Client: The target is acylphosphatase from Leptospirillum ferrooxidans.

Target sequence: MMSETPSGRPHFPTTAVTESIIVSGHVHGVGYRAFVLSHALRLGLWGKVRNQEDKTVLVVVSGLPDAIDQLVLELQKGPFGSRVDCVLRTSLGVAGEQSGPFVIDRDL

Starting nanobody sequence: QVQLQESGGGLVQAGGSLRLSCAVSGITFSIAYLYWYRQAPGKQRELVAIIDSDGFPAYADSAKGRFTISRDNTKNTVYLQMDNLKPEDTAVYYCNAELNDDEYWGQGTQVTVSS

Consultant: All the structures and binding outcomes we discuss are computed, and none is measured.

Client: Numbering straight along each chain, what does Y33K do in the binder's CDR1?

Consultant: Tyr33 has no contacts to assign, since the starting design has no reliable pose. The variant is predicted to bind worse. Its placement is just as uncertain, so I can't give a structural reason. The starting design remains the reference, the best so far.

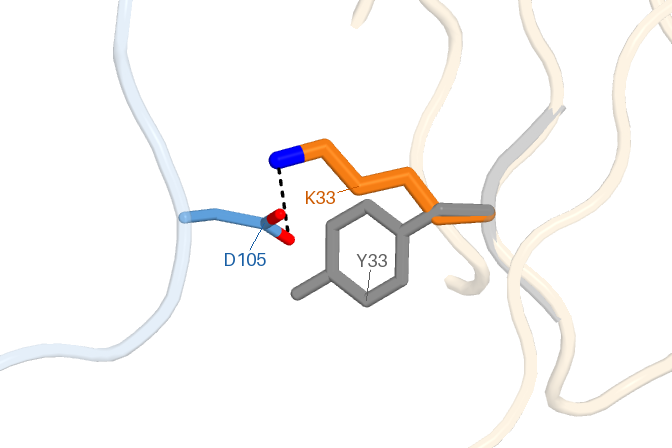
Y33K near target Asp105, with the old binder laid onto the new pose, the old side chain gray, the new one orange and target residues blue. Only one of the repeated predictions is pictured each time, with dashes for its possible hydrogen bonds; the description keeps to bonds found in a majority of the models.

Client: What about Y35K, also in CDR1?

Consultant: Tyr35 likewise has no dependable contacts. This edit is computed to be strongly favorable, and the variant becomes the reference. The binder now takes a defined pose, with Lys35 close to target Arg106. Like charges normally repel, so that contact doesn't explain the gain. Removing the bulky ring may be what matters.

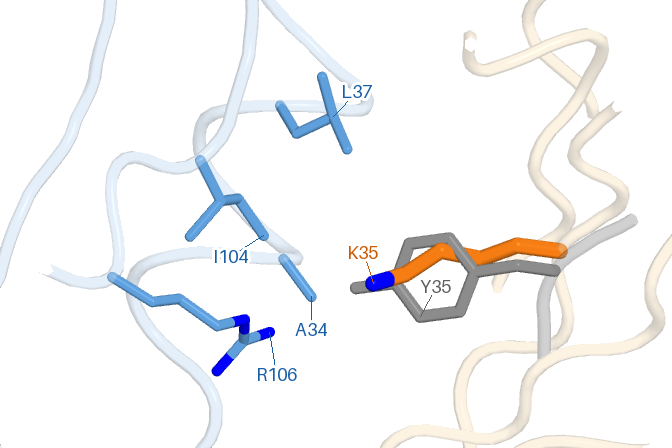
Y35K with target Ala34, Leu37, Ile104 and Arg106.

Client: And Y59A in CDR2?

Consultant: Tyr59 only grazes target Leu41. Predicted binding is about the same, and the reference stays. Ala59 makes no lasting contact, and binder Pro57 loses its backbone hydrogen bond to target Arg42. The ring seems to contribute little.

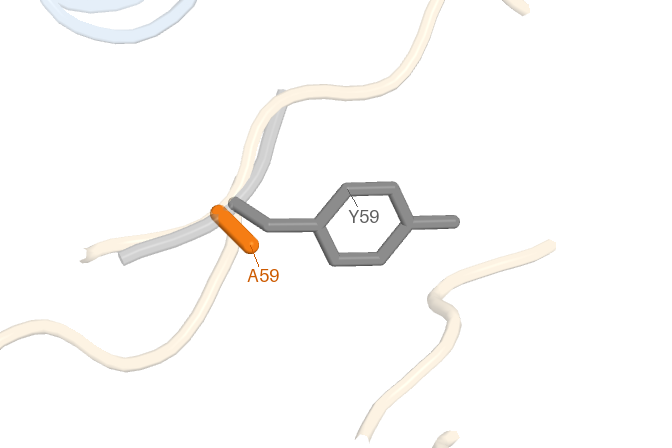
Y59A, with no target residue close enough to be drawn.

Client: How does D52L fare?

Consultant: Asp52, in CDR2, forms a salt bridge with target Arg42. With leucine there, the binder is predicted to bind far more weakly and has no settled pose. Leucine is similar in size but cannot pair with arginine, so the missing charge is a likely cause.

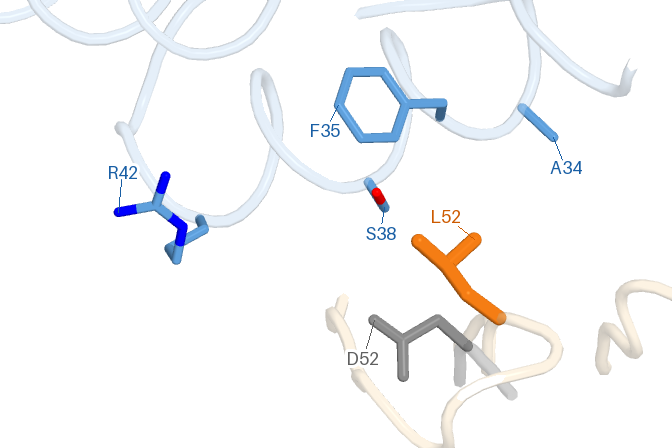
D52L with target Ala34, Phe35, Ser38 and Arg42.

Client: What happens with A58D?

Consultant: Ala58, in CDR2, rests against Ser38, Leu41 and Arg42 on a target helix. The edit is computed to be very unfavorable, and the pose becomes uncertain. Although an arginine is nearby, this looks like a snug spot, where a larger, charged group would crowd the helix and have to shed water.

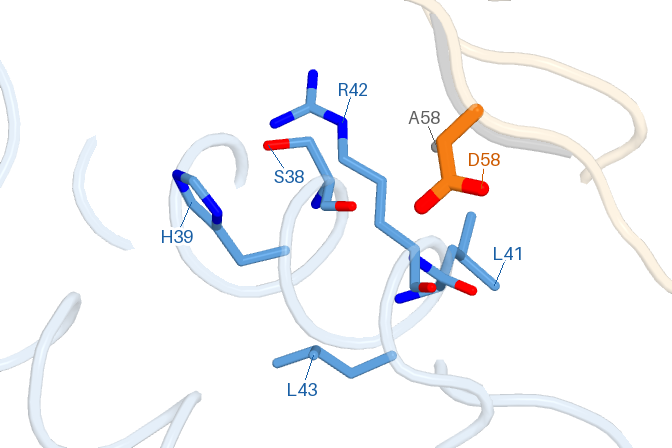
A58D laid onto the reference pose, with target Ser38, Leu41 and Arg42.

Client: What does Y33W do?

Consultant: In the current reference, Tyr33 lies against target Ala34 and Phe35. The variant is predicted to bind worse. Trp33 keeps those contacts and reaches Ser38, while binder Ile50 gains packing on Ala34 and binder Asp101 a backbone hydrogen bond to target Arg33. However, binder Asp52 loses its salt bridge to Arg42, and binder Glu98 leaves Ala34. The larger ring may nudge its neighbors out of place.

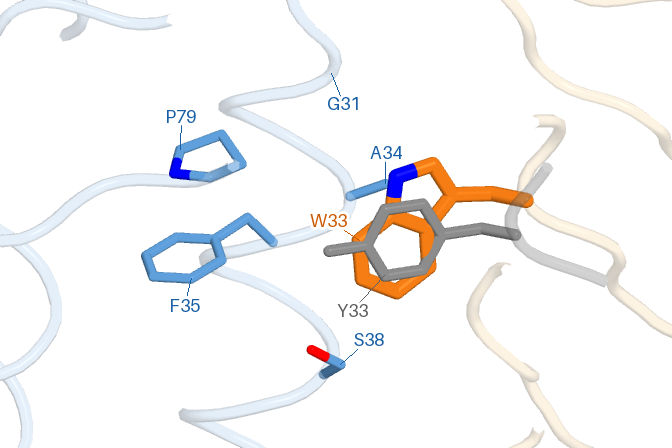
Y33W with target Ala34, Phe35 and Ser38.

Client: What about E98D and E103D together, in CDR3?

Consultant: Both glutamates form salt bridges with target Arg106. Glu103 also packs against that arginine, and Glu98 against target Ala34. The pair is computed to be unfavorable. Asp98 keeps only the Ala34 contact and Asp103 has no stable partner, though binder Asp101 gains a backbone hydrogen bond to Arg33. Aspartate is one carbon shorter, so the acids probably fall short of Arg106, but I can't divide the cost between them.

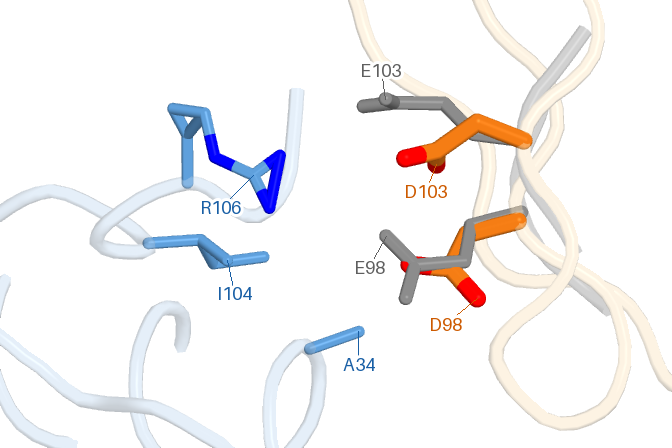
E98D and E103D with target Ala34, Ile104 and Arg106.

Client: And F56G with E98D?

Consultant: Phe56, in CDR2, hydrogen-bonds to target Arg42 through its backbone, and Glu98 touches Ala34 and bridges to Arg106. This variant is predicted to bind better, so both edits enter the reference.

Gly56 keeps the backbone bond, which needs no side chain. Asp98 retains Ala34 but loses the bridge, and binder Glu103 stops packing on Arg106 while staying paired with its charge. Elsewhere, the binder's framework Tyr37 gains a hydrogen bond to Arg106, its Ile50 packs on Ala34, and its Asp101 bonds to the backbone of target Tyr32. The interface may settle into a better fit, though neither edit can be credited alone.

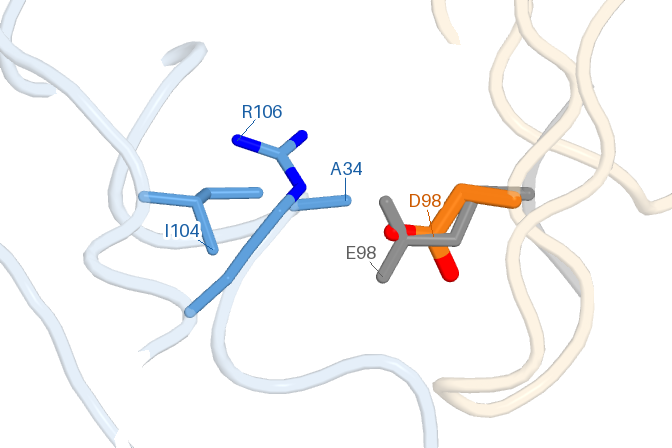
E98D with target Ala34, Ile104 and Arg106.

Client: How does D52F turn out?

Consultant: Asp52 still holds its salt bridge to target Arg42 in the reference. The variant is predicted to bind much worse, with no trustworthy pose. An aromatic ring can sit against arginine, but here it apparently does no better than leucine at replacing the acid.

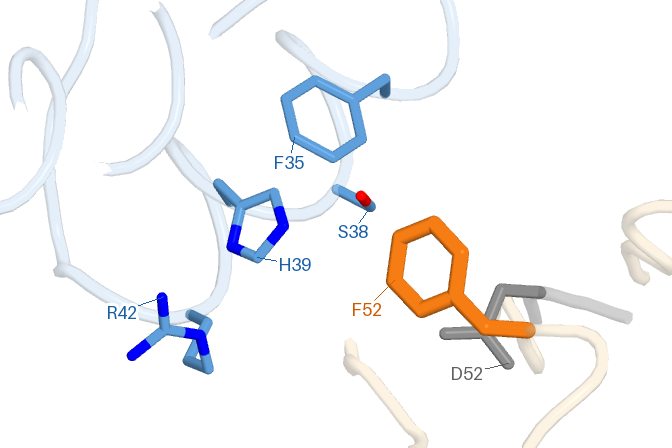
D52F with target Phe35, Ser38, His39 and Arg42.

Client: What does S53P do?

Consultant: Ser53, in CDR2, has no persistent contact with the target. The variant is predicted to bind more tightly and becomes the reference. Pro53 has no such contact either, so the interface offers no direct explanation. Proline restricts the backbone and might steady the loop that presents Asp52.

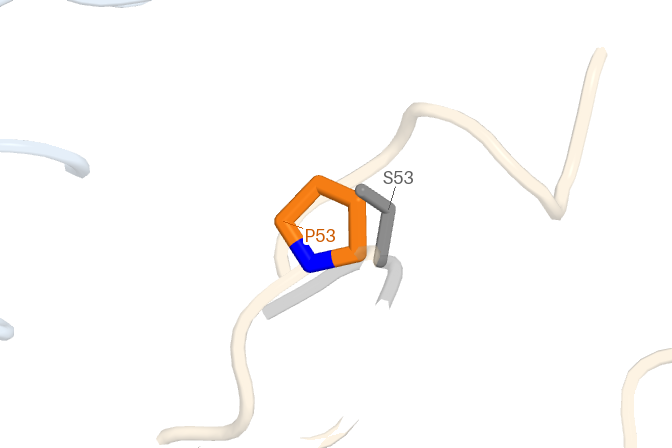
S53P, with no target residue close enough to be drawn.

Client: What about D101S with E103D?

Consultant: Asp101, in CDR3, hydrogen-bonds to the backbone of target Gly29, Gly31 and Tyr32 and packs on Gly29. It also holds target Arg33 through packing, a backbone hydrogen bond and a salt bridge. Glu103 pairs with Arg106.

Together the edits are computed to be highly unfavorable. Ser101 keeps just the bond to Gly29, while Asp103 preserves the Arg106 bridge. That points toward position 101, where one hydroxyl can hardly replace a carboxylate, although this variant doesn't separate the edits.

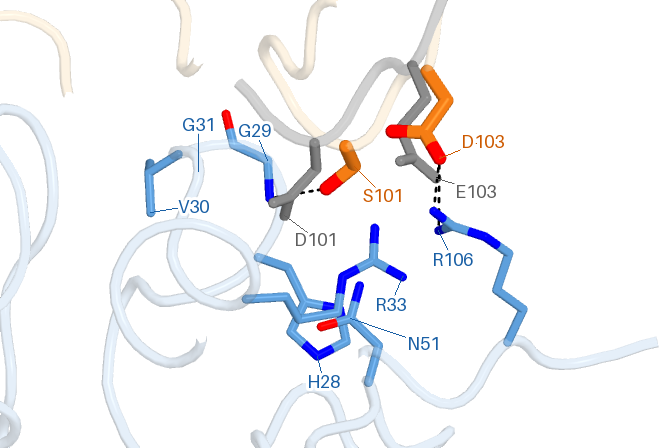
D101S and E103D with target Gly29, Gly31, Arg33 and Arg106.

Client: And Y33V with D101Q?

Consultant: Tyr33 packs on target Ala34 and Phe35, and Asp101 grips the stretch from Gly29 to Arg33. The variant is predicted to bind far more weakly and cannot be placed with confidence. Valine offers less packing surface, and glutamine is longer than aspartate and uncharged. Either could be responsible, or both.

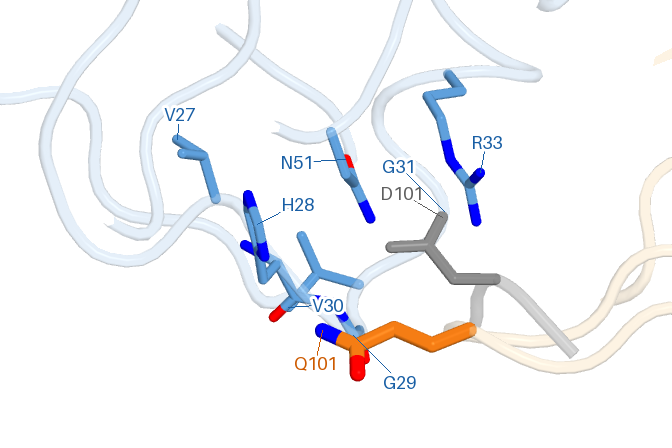
D101Q laid onto the reference pose, with target Gly29, Gly31 and Arg33.

Client: What happens with Y33F?

Consultant: This removes only the hydroxyl from the ring that lies on target Ala34 and Phe35. The edit is computed to be strongly unfavorable, leaving no reliable pose. The hydroxyl seems to matter, but Tyr33 shows no hydrogen bond to the target, so its contacts don't tell us why.

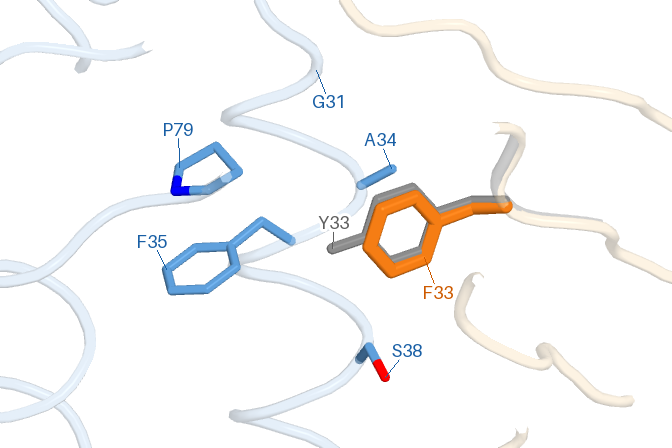
Y33F laid onto the reference pose, with target Ala34, Phe35 and Ser38.

Client: And Y33L?

Consultant: Here a branched aliphatic chain replaces the tyrosine against Ala34 and Phe35. The binder is predicted to bind much worse, and its pose is unresolved. Taken with phenylalanine and tryptophan, this suggests that being hydrophobic is not enough, and that the site suits tyrosine's particular shape and polar tip.

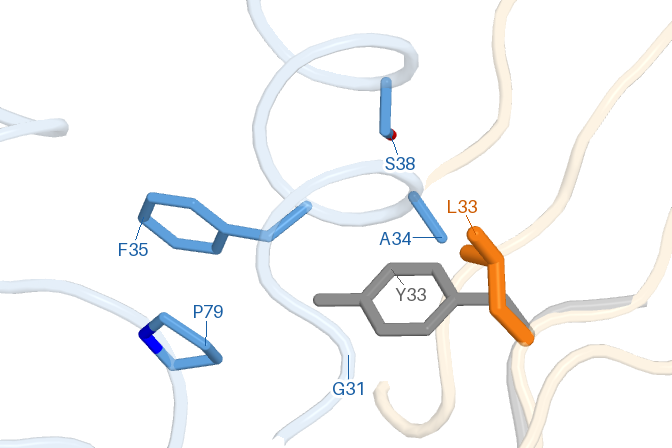
Y33L laid onto the reference pose, with target Ala34, Phe35 and Ser38.

Client: How does D101V fare?

Consultant: Asp101 supplies the bonds to the target backbone around Gly31 and the salt bridge to Arg33. With valine, the binder is predicted to bind far more weakly, and no clear pose emerges. Backbone NH groups beside an arginine make a natural cradle for an anion, and valine's side chain can satisfy neither.

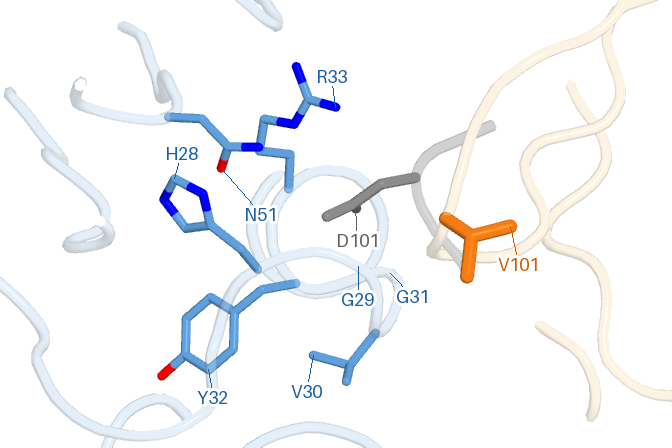
D101V laid onto the reference pose, with target Gly29, Gly31, Tyr32 and Arg33.

Client: What about A58V with Y59F?

Consultant: In this reference, Ala58 packs on target Ser38 and Leu41, and Tyr59 just brushes Leu41. The combination is computed to be very unfavorable. Val58 touches Arg42 as well, while Phe59 makes no lasting contact. Binder Pro57 loses its backbone bond to Arg42, and binder Asp101 its bond to Tyr32. Since position 59 tolerated alanine earlier, I suspect valine's bulk shifts the binder, but these edits aren't isolated.

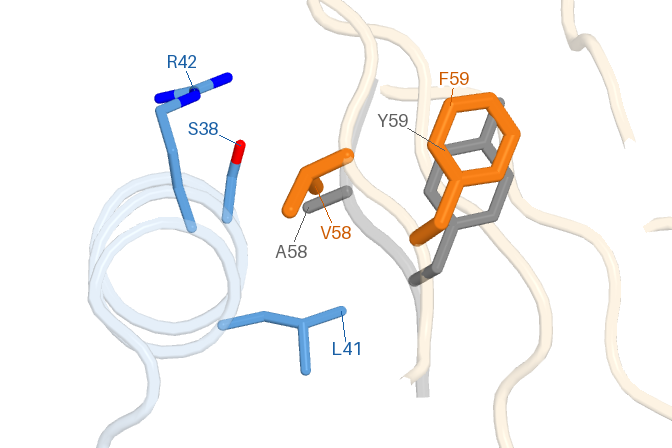
A58V and Y59F with target Ser38, Leu41 and Arg42.

Client: What does D101G do?

Consultant: It removes the side chain that engages target Gly29, Gly31, Tyr32 and Arg33. The variant is predicted to bind far worse and has no dependable pose. Glycine cannot crowd the site, so the likely problem, shared by every replacement here, is the missing carboxylate. Added loop flexibility could also contribute.

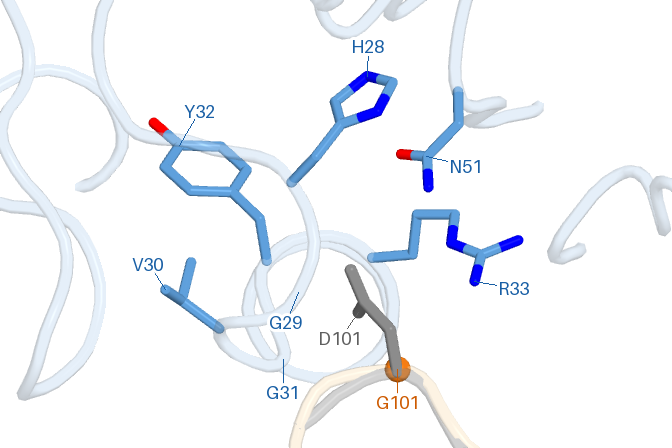
D101G laid onto the reference pose, with target Gly29, Gly31, Tyr32 and Arg33.

Client: And I50T?

Consultant: Ile50, in CDR2, packs against Ala34, Leu37 and Ser38 on the target helix. The edit is computed to be strongly unfavorable. Thr50 has no stable contact, and the binder shifts to a different pose. Smaller and more polar, threonine probably cannot cover this largely nonpolar patch.

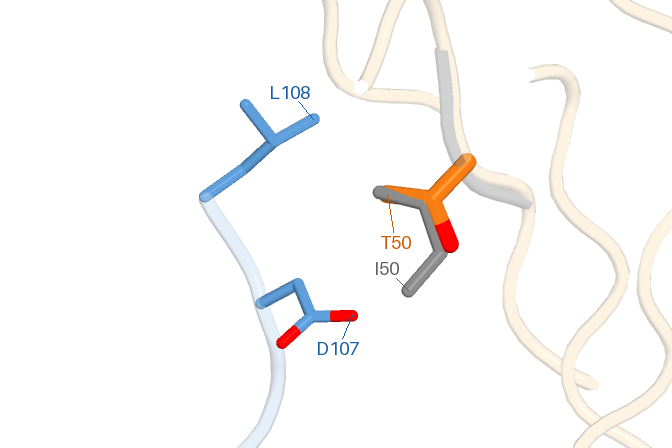
I50T with the old binder laid onto the new pose, showing target Asp107 and Leu108.

Client: Which design comes out best overall?

Consultant: The one carrying Y35K, F56G, E98D and S53P. It is predicted to bind far better than the starting design, and its modelled interface is confident.

Final sequence: QVQLQESGGGLVQAGGSLRLSCAVSGITFSIAYLKWYRQAPGKQRELVAIIDPDGGPAYADSAKGRFTISRDNTKNTVYLQMDNLKPEDTAVYYCNADLNDDEYWGQGTQVTVSS

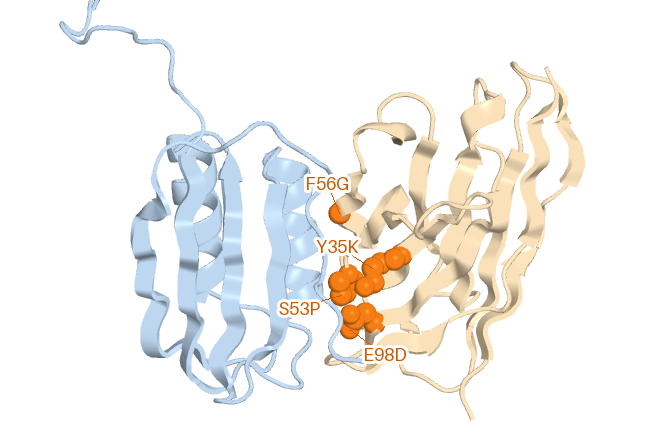
The whole final complex, with the target pale blue, the binder pale orange and side chains that differ from the start as orange spheres.

Client: So what does this target want from a binder?

Consultant: The predictions favor acids facing its arginines. Binder Asp101 fits the backbone around target Gly29 to Tyr32 and pairs with Arg33. Binder Asp52 pairs with Arg42 and hydrogen-bonds to Ser38, while the backbone of binder Gly56 and Pro57 also holds Arg42. Binder Glu103 and Tyr37 engage Arg106, although neither is tested by a single edit.

Along the target helix, the predictions favor closely fitted packing: binder Tyr33 on Ala34 and Phe35, Ile50 on Ala34, Leu37 and Ser38, and a small Ala58 on Ser38 and Leu41. Framework Leu47 adds contact with Leu37 and Leu41. The binder also does better with lysine than tyrosine at 35 and with proline than serine at 53, for reasons the contacts leave open, and position 59 appears tolerant.

They argue against removing the acid at binder position 52 or 101, replacing Tyr33 even with another aromatic, adding charge or probably bulk at 58, making 50 smaller and polar, or shortening both acids at 98 and 103.